# Fitting a minibinder to streptogramin A acetyltransferase

The surface covered here is a helix near the start of a gammaproteobacterial streptogramin A acetyltransferase, together with nearby loops. It mixes oily side chains with positively charged ones.

Target sequence: MSFDLRFALRRFKYLLTKLKYSRNLTIKLGKFVYVGKEVNLSSNISIGDCSYIGQFSYIAPNVHIGNFALFSDNVNIIGHDHKFDVVGTPTILSGLPVEVPTFIGDDVWLGHAVTIMRGVEIGNGSIIASNSVVTKDIPPYEIWAGVPAKKINIRFTPDQIKKHESFLNDFKNGLIELKHDRNLEGIR

Starting binder, 65 residues: GYTKEEVIEKLKEFFDIDEPEKEGDRSYFKIEDYEGYLDENETAYVYVYLDDDGDVVLEFIFKLN

Here is the predicted structure of the unmutated complex.
Amino acid sequence: MSFDLRFALRRFKYLLTKLKYSRNLTIKLGKFVYVGKEVNLSSNISIGDCSYIGQFSYIAPNVHIGNFALFSDNVNIIGHDHKFDVVGTPTILSGLPVEVPTFIGDDVWLGHAVTIMRGVEIGNGSIIASNSVVTKDIPPYEIWAGVPAKKINIRFTPDQIKKHESFLNDFKNGLIELKHDRNLEGIR
Amino acid sequence: GYTKEEVIEKLKEFFDIDEPEKEGDRSYFKIEDYEGYLDENETAYVYVYLDDDGDVVLEFIFKLN
Repeated sequence: MSFDLRFALRRFKYLLTKLKYSRNLTIKLGKFVYVGKEVNLSSNISIGDCSYIGQFSYIAPNVHIGNFALFSDNVNIIGHDHKFDVVGTPTILSGLPVEVPTFIGDDVWLGHAVTIMRGVEIGNGSIIASNSVVTKDIPPYEIWAGVPAKKINIRFTPDQIKKHESFLNDFKNGLIELKHDRNLEGIR
Repeated sequence: GYTKEEVIEKLKEFFDIDEPEKEGDRSYFKIEDYEGYLDENETAYVYVYLDDDGDVVLEFIFKLN
């Protein structure tokens, strides 16, 4: 395989993405991250290597996204959780929420127009169907859908999860070098 | 694969630039904005040339003006 124009243009877009967001010291982007048109990244955001954020998405402050994340268009991580259980005090007067981080694992796929409430933790390898609203933590390698989202399936068998996790961990530890999509075999 | 000329023609369309410039045996595109990614003080350069094996190479250079 010689020249791959699409891969070269993806690399160009990655470098532009890195340049644009490097102006905000609270945003940390891994290698080969792409952030689409008109995405709103708030403060204190980290996005791991090879992740893709679809256009028109909104990412609230204090969100940390792993490697190989795949967000479709119009994904929204939102929510300011005012206290709502203070008797005698209206919600809007009950104080600002404590800053709560949101964690999105490695190889998480968020479908088109998925909404994630701030403060949840989404485990590695999870898949969230389009138009779902996630209000709770999601265990690794589960497939969730609906409003509110609920588990509808499991992605892999336990043995397949072990194999998949081995790749993700080897990548994190620098044991895998990616050259092209078609050359994702673990060659160092 | 693509020839150097074919890559240049696709890049003209991709960047909406009619005529790349030349620097020696390399052709290049001067990009002053791409989809709002570059501010007015930033310029990207995309060079197209052949390596020693005759394969097409794209090289990206970013400069502050």

All structures and binding outcomes are computational estimates, and none has been measured. Each variant is compared with the parent sequence, the best design up to that point.

## Variant 1

Q: Would you expect Tyr2His to loosen the binder's hold on the target?

A: No, the predicted hold is about the same. His2, in a binder loop, only grazes target Leu5. The parent sequence, which cannot be placed reliably on the target, stays.

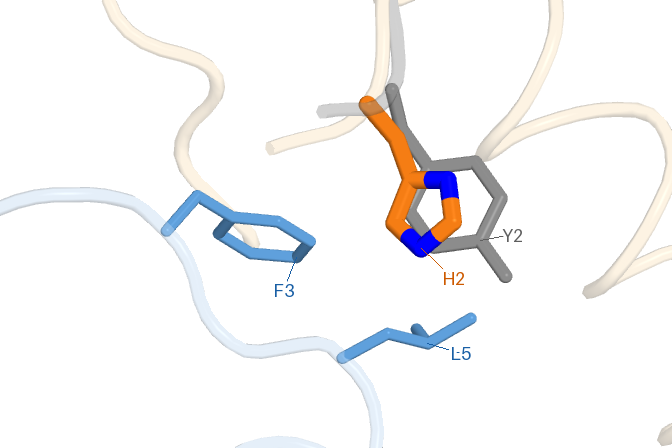
Tyr2His near target Phe3 and Leu5, with the old side chain gray, the new orange and target residues blue. Throughout, dashed lines are the polar contacts of just the one model drawn; only those that persist from model to model count as bonds in the text.

## Variant 2

Q: Is Ala44Glu harmful or helpful?

A: Harmful, by prediction, and it is dropped. It puts a charge on the binder's third strand, but neither design docks convincingly, so contacts cannot explain the loss.

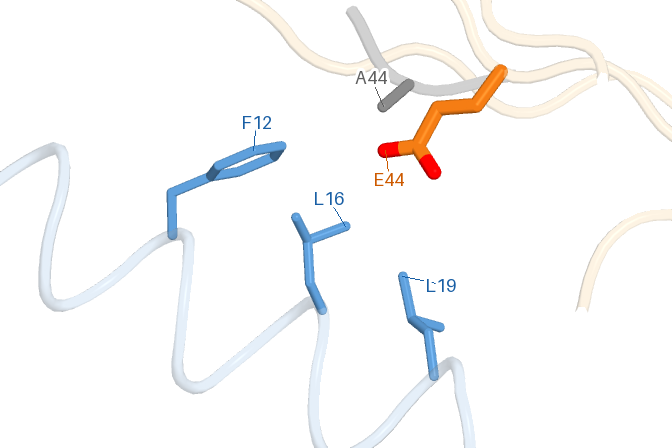
Ala44Glu with target Phe12, Leu16 and Leu19.

## Variant 3

Q: Do Leu11Met, Tyr37Phe and Asp39Gly together improve binding?

A: No, a predicted regression. The first alters the binder's first helix, while the others strip a hydroxyl and a charge from a loop. Placement stays uncertain, no single change can be blamed, and none is kept.

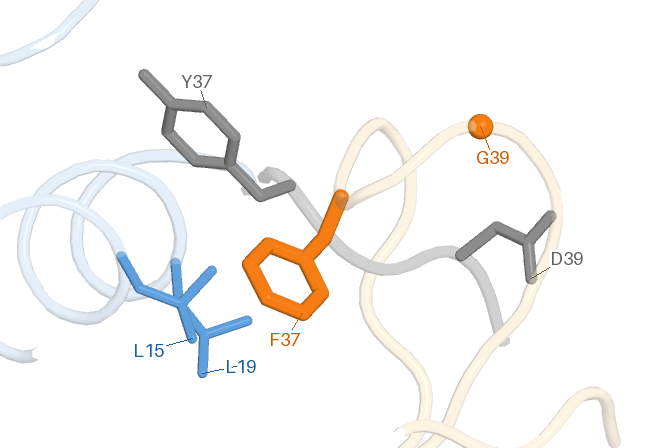
Tyr37Phe and Asp39Gly with target Leu15 and Leu19, the old binder superimposed on the new pose.

## Variant 4

Q: Is Leu38Val affinity-enhancing, affinity-reducing or neutral?

A: Affinity-reducing in the model, so Leu38 stays. Valine shortens this loop side chain, but there is no dependable interface to show why that matters.

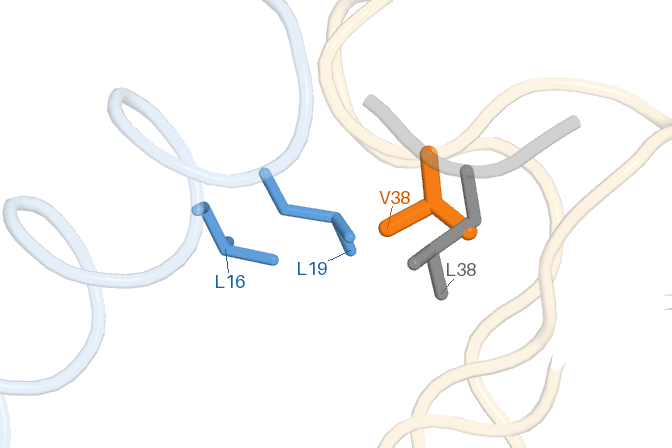
Leu38Val with target Leu16 and Leu19.

## Variant 5

Q: If the binder carried Phe60Arg, would binding get stronger?

A: No, it is expected to weaken, so Phe60 stays. A charge replaces an aromatic ring on the fourth strand, again without a trustworthy docking to interpret.

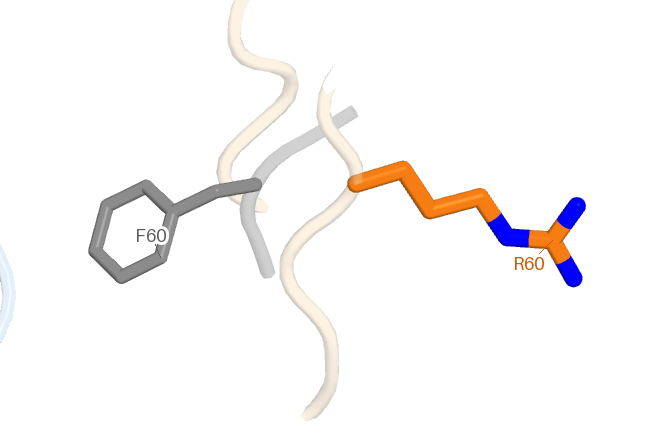
Phe60Arg, the old binder superimposed on the new pose, with no target residue near enough to draw.

## Variant 6

Q: Is Leu58Met an upgrade or a downgrade?

A: A predicted upgrade, giving a new parent sequence. The binder now has a credible placement, with Met58 on the fourth strand resting against target Phe3, Ala8 and Leu9. Methionine's longer, flexible chain may fit this oily patch better than branched leucine.

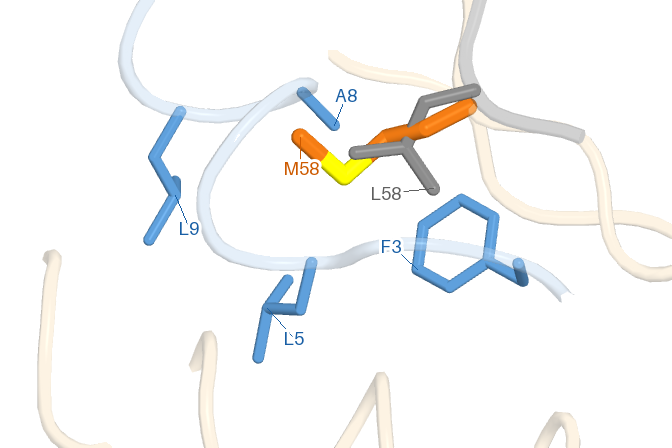
Leu58Met with target Phe3, Leu5, Ala8 and Leu9.

## Variant 7

Q: Would you expect Ala44Val to loosen the hold?

A: No, the modelled hold tightens greatly, and valine is carried forward. Ala44 touches target Phe12, whereas Val44 meets Leu15. Binder Phe14 and Ile31 now reach Phe12, and binder Tyr37 hydrogen-bonds to target Tyr34, although binder Phe62 leaves Leu15 and Leu16. A little more nonpolar bulk seems to reseat the binder on an oily face, which might also explain glutamate's poor showing here.

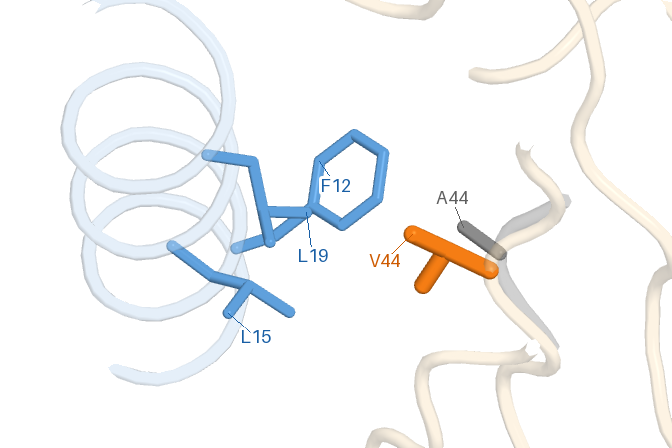
Ala44Val with target Phe12, Leu15 and Leu19.

## Variant 8

Q: Is combining Glu35Arg, Glu42Ile and Glu59Thr harmful or helpful?

A: Very harmful, the prediction suggests, and the set is discarded. In the parent sequence, loop residue Glu35 lies against target Lys37, third-strand Glu42 forms a salt bridge with target Arg23, and fourth-strand Glu59 has no lasting partner. The variant loses reliable placement. Removing acids and adding arginine plausibly clashes with this positive surface, though no change is isolated.

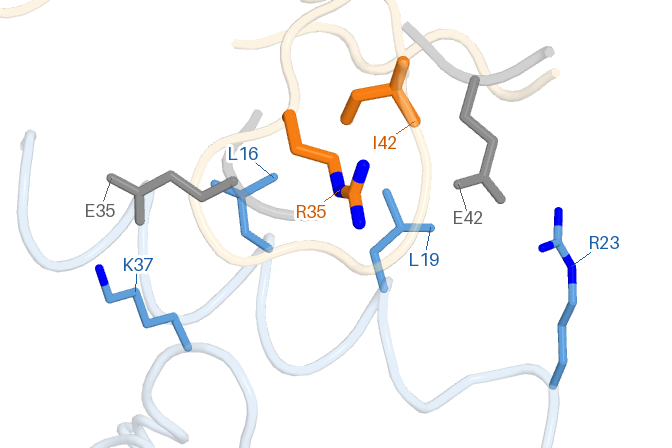
Glu42Ile and Glu35Arg with target Leu16, Leu19, Arg23 and Lys37.

## Variant 9

Q: Do Gly36Ala, Tyr37Asn and Val56Met together improve binding?

A: No, a large predicted regression, and the parent sequence stands. Binder position 36 still brushes target Lys20, and position 56 still meets target Phe3. Binder Tyr37, however, lies against target Leu16, Thr17, Lys20 and Lys37, hydrogen-bonding to target Tyr34 and the backbone of Val35, Gly36 and Lys37. The shorter asparagine keeps only Leu16 and Lys20, making it the likeliest cause.

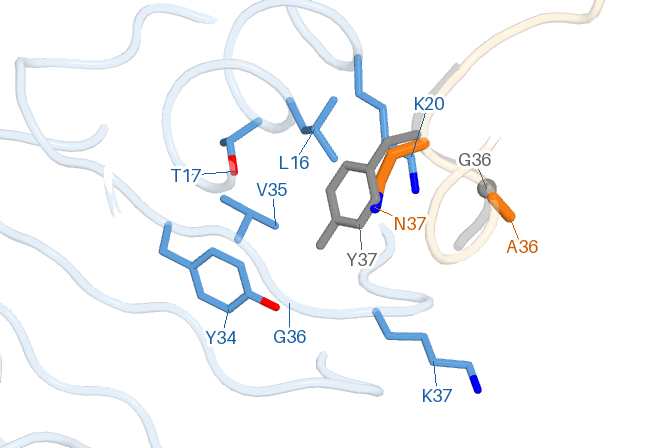
Tyr37Asn and Gly36Ala with target Leu16, Thr17, Lys20 and Tyr34 through Lys37.

## Variant 10

Q: Are Ile17Ala, Asp39Glu and Val56Met jointly affinity-enhancing, affinity-reducing or neutral?

A: Affinity-enhancing, as computed, and all are kept. Loop position 17 has no steady target contact either way, and Met56 on the fourth strand touches target Phe3 as valine does. Glu39 preserves aspartate's salt bridge to target Arg23 and also lies along that side chain. Its extra reach may help, but the credit belongs to the set.

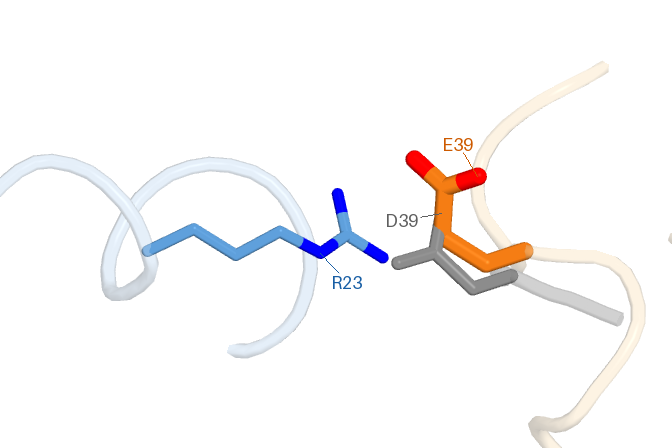
Asp39Glu with target Arg23.

## Variant 11

Q: If the binder carried Glu35Trp, would binding get stronger?

A: No, it is predicted to weaken sharply, so Glu35 stays. Glutamate sits against target Lys37, while the tryptophan variant cannot be docked with confidence. The contacts leave the size of this loss unexplained.

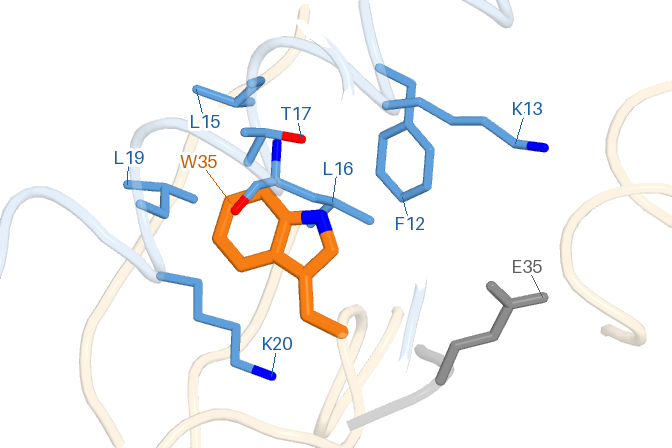
Glu35Trp superimposed on the parent's pose, with target Phe12, Lys13, Leu15, Leu16, Thr17, Leu19 and Lys20.

## Variant 12

Q: Is combining Ile31Trp, Phe60Leu and Phe62His an upgrade or a downgrade?

A: A predicted downgrade, and it is set aside. These strand positions keep their target partners: Phe12 for position 31, Arg11, Phe12 and Leu15 for 60, and Leu19 for 62. Binder Leu38 loses target Leu16. The new shapes or histidine's polarity may suit the oily helix less well, but their effects cannot be separated.

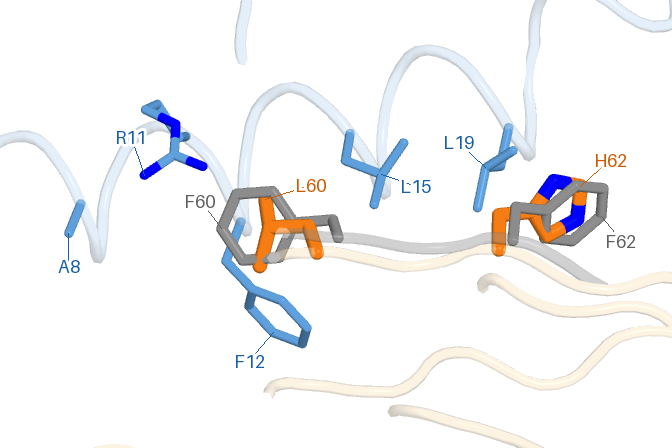
Phe60Leu and Phe62His with target Ala8, Arg11, Phe12, Leu15 and Leu19.

## Variant 13

Q: Would you expect Tyr37Glu to loosen the hold?

A: Yes, the predicted hold loosens greatly, so tyrosine stays. Glutamate forms a salt bridge with target Lys20 but gives up the ring's contacts with Leu16 and Thr17 and the hydrogen bonds to the target loop. Charge pairing appears a poor substitute for that fit.

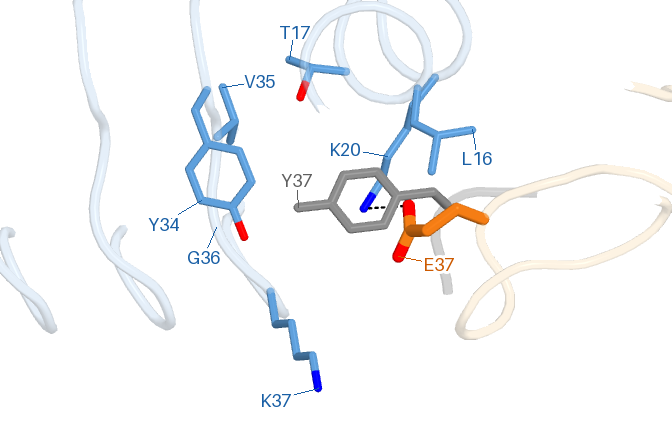
Tyr37Glu with target Leu16, Thr17, Lys20 and Tyr34 through Lys37.

## Variant 14

Q: Is Tyr37His harmful or helpful?

A: Harmful in the model, though less severely, and it is dropped. Histidine touches target Leu16, Lys20 and Tyr34, but of tyrosine's hydrogen bonds keeps only that to the Val35 backbone. Binder residues 34 to 36 gain contacts, while binder Glu39 lies less closely along target Arg23 and Met58 loses a backbone hydrogen bond to target Arg11. A smaller polar ring seems to replace tyrosine only partly.

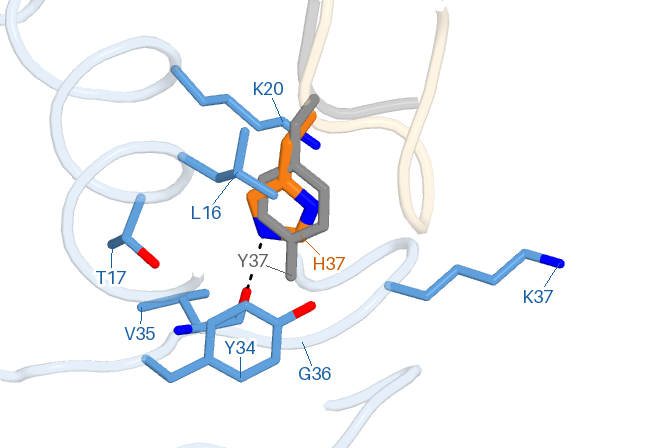
Tyr37His with target Leu16, Thr17, Lys20 and Tyr34 through Lys37.

## Variant 15

Q: Do Tyr2Lys, Lys10Gln, Tyr34Trp and Glu35Trp together improve binding?

A: Yes, a predicted improvement, and this becomes the parent sequence. Lys2 only skims target Leu5, which tyrosine rests against, while Gln10 in the first helix maintains contact with Leu5. Binder Trp34 keeps target Phe12 and Leu16 and adds Lys13 and Lys37, and Trp35 also meets Lys37. Broad rings can cover the hydrocarbon stems of lysines, which may help. Since Glu35Trp fares badly alone, its effect apparently depends on the accompanying changes.

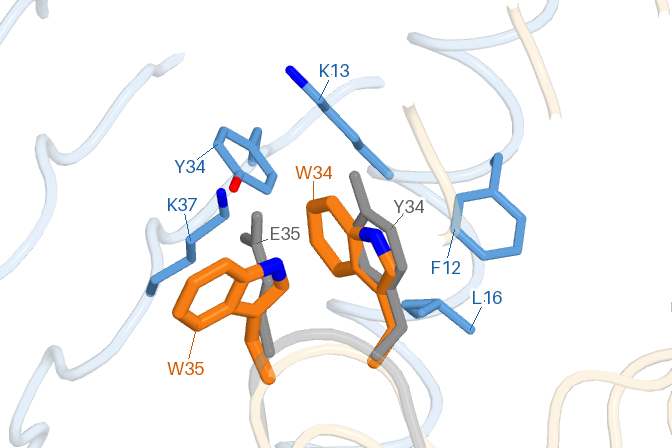
Tyr34Trp and Glu35Trp with target Phe12, Lys13, Leu16, Tyr34 and Lys37.

## Variant 16

Q: Is Trp35Leu affinity-enhancing, affinity-reducing or neutral?

A: Neutral, by prediction, so the parent sequence stays. Leucine still meets target Lys37. Binder Tyr37 gains a hydrogen bond to target Tyr34, while Trp34 loses target Lys37 and Val44 loses target Leu15. A ring seems unnecessary at position 35 in this setting.

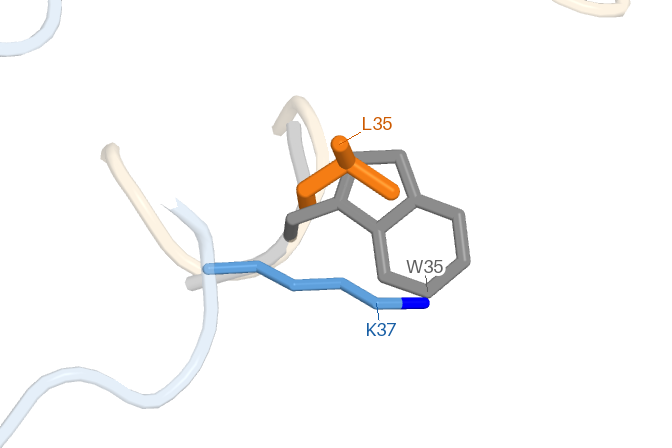
Trp35Leu with target Lys37.

## What the target favors

Variant 15 is the best overall, with a confidently modelled interface and far better predicted binding than the start.

Final binder: GKTKEEVIEQLKEFFDADEPEKEGDRSYFKIEDWWGYLEENETVYVYVYLDDDGDMVMEFIFKLN

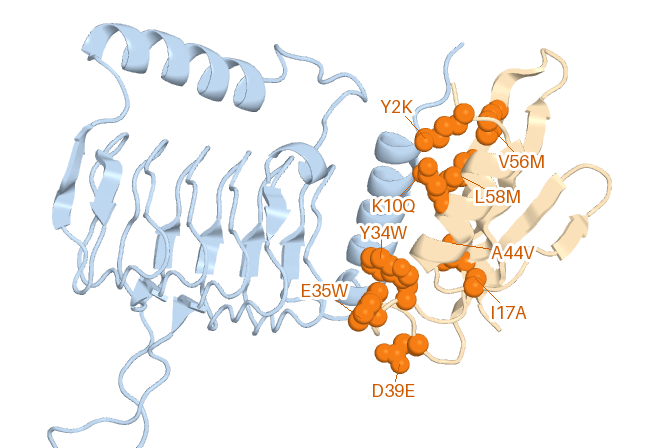
The final complex, target pale blue and binder pale orange, with side chains that differ from the start as orange spheres.

The predictions favor nonpolar cover along the target helix. Binder Met56 and Met58 meet target Phe3; Phe14, Phe15, Trp34, Val46 and Phe60 surround target Phe12; and Val44 and Phe62 cover target Leu15 and Leu19, respectively. Valine at 44 and methionine at 58 are the gains traceable to single changes.

They also favor tyrosine at binder position 37, bridging the target's helix and loop backbone, and acids at 39 and 42 facing target Arg23. Position 35 accepts tryptophan or leucine in the final setting.

The changes to avoid, on these predictions, are glutamate at binder position 44, arginine at 60, valine at 38, smaller or charged replacements for Tyr37, and stripping several acids at once.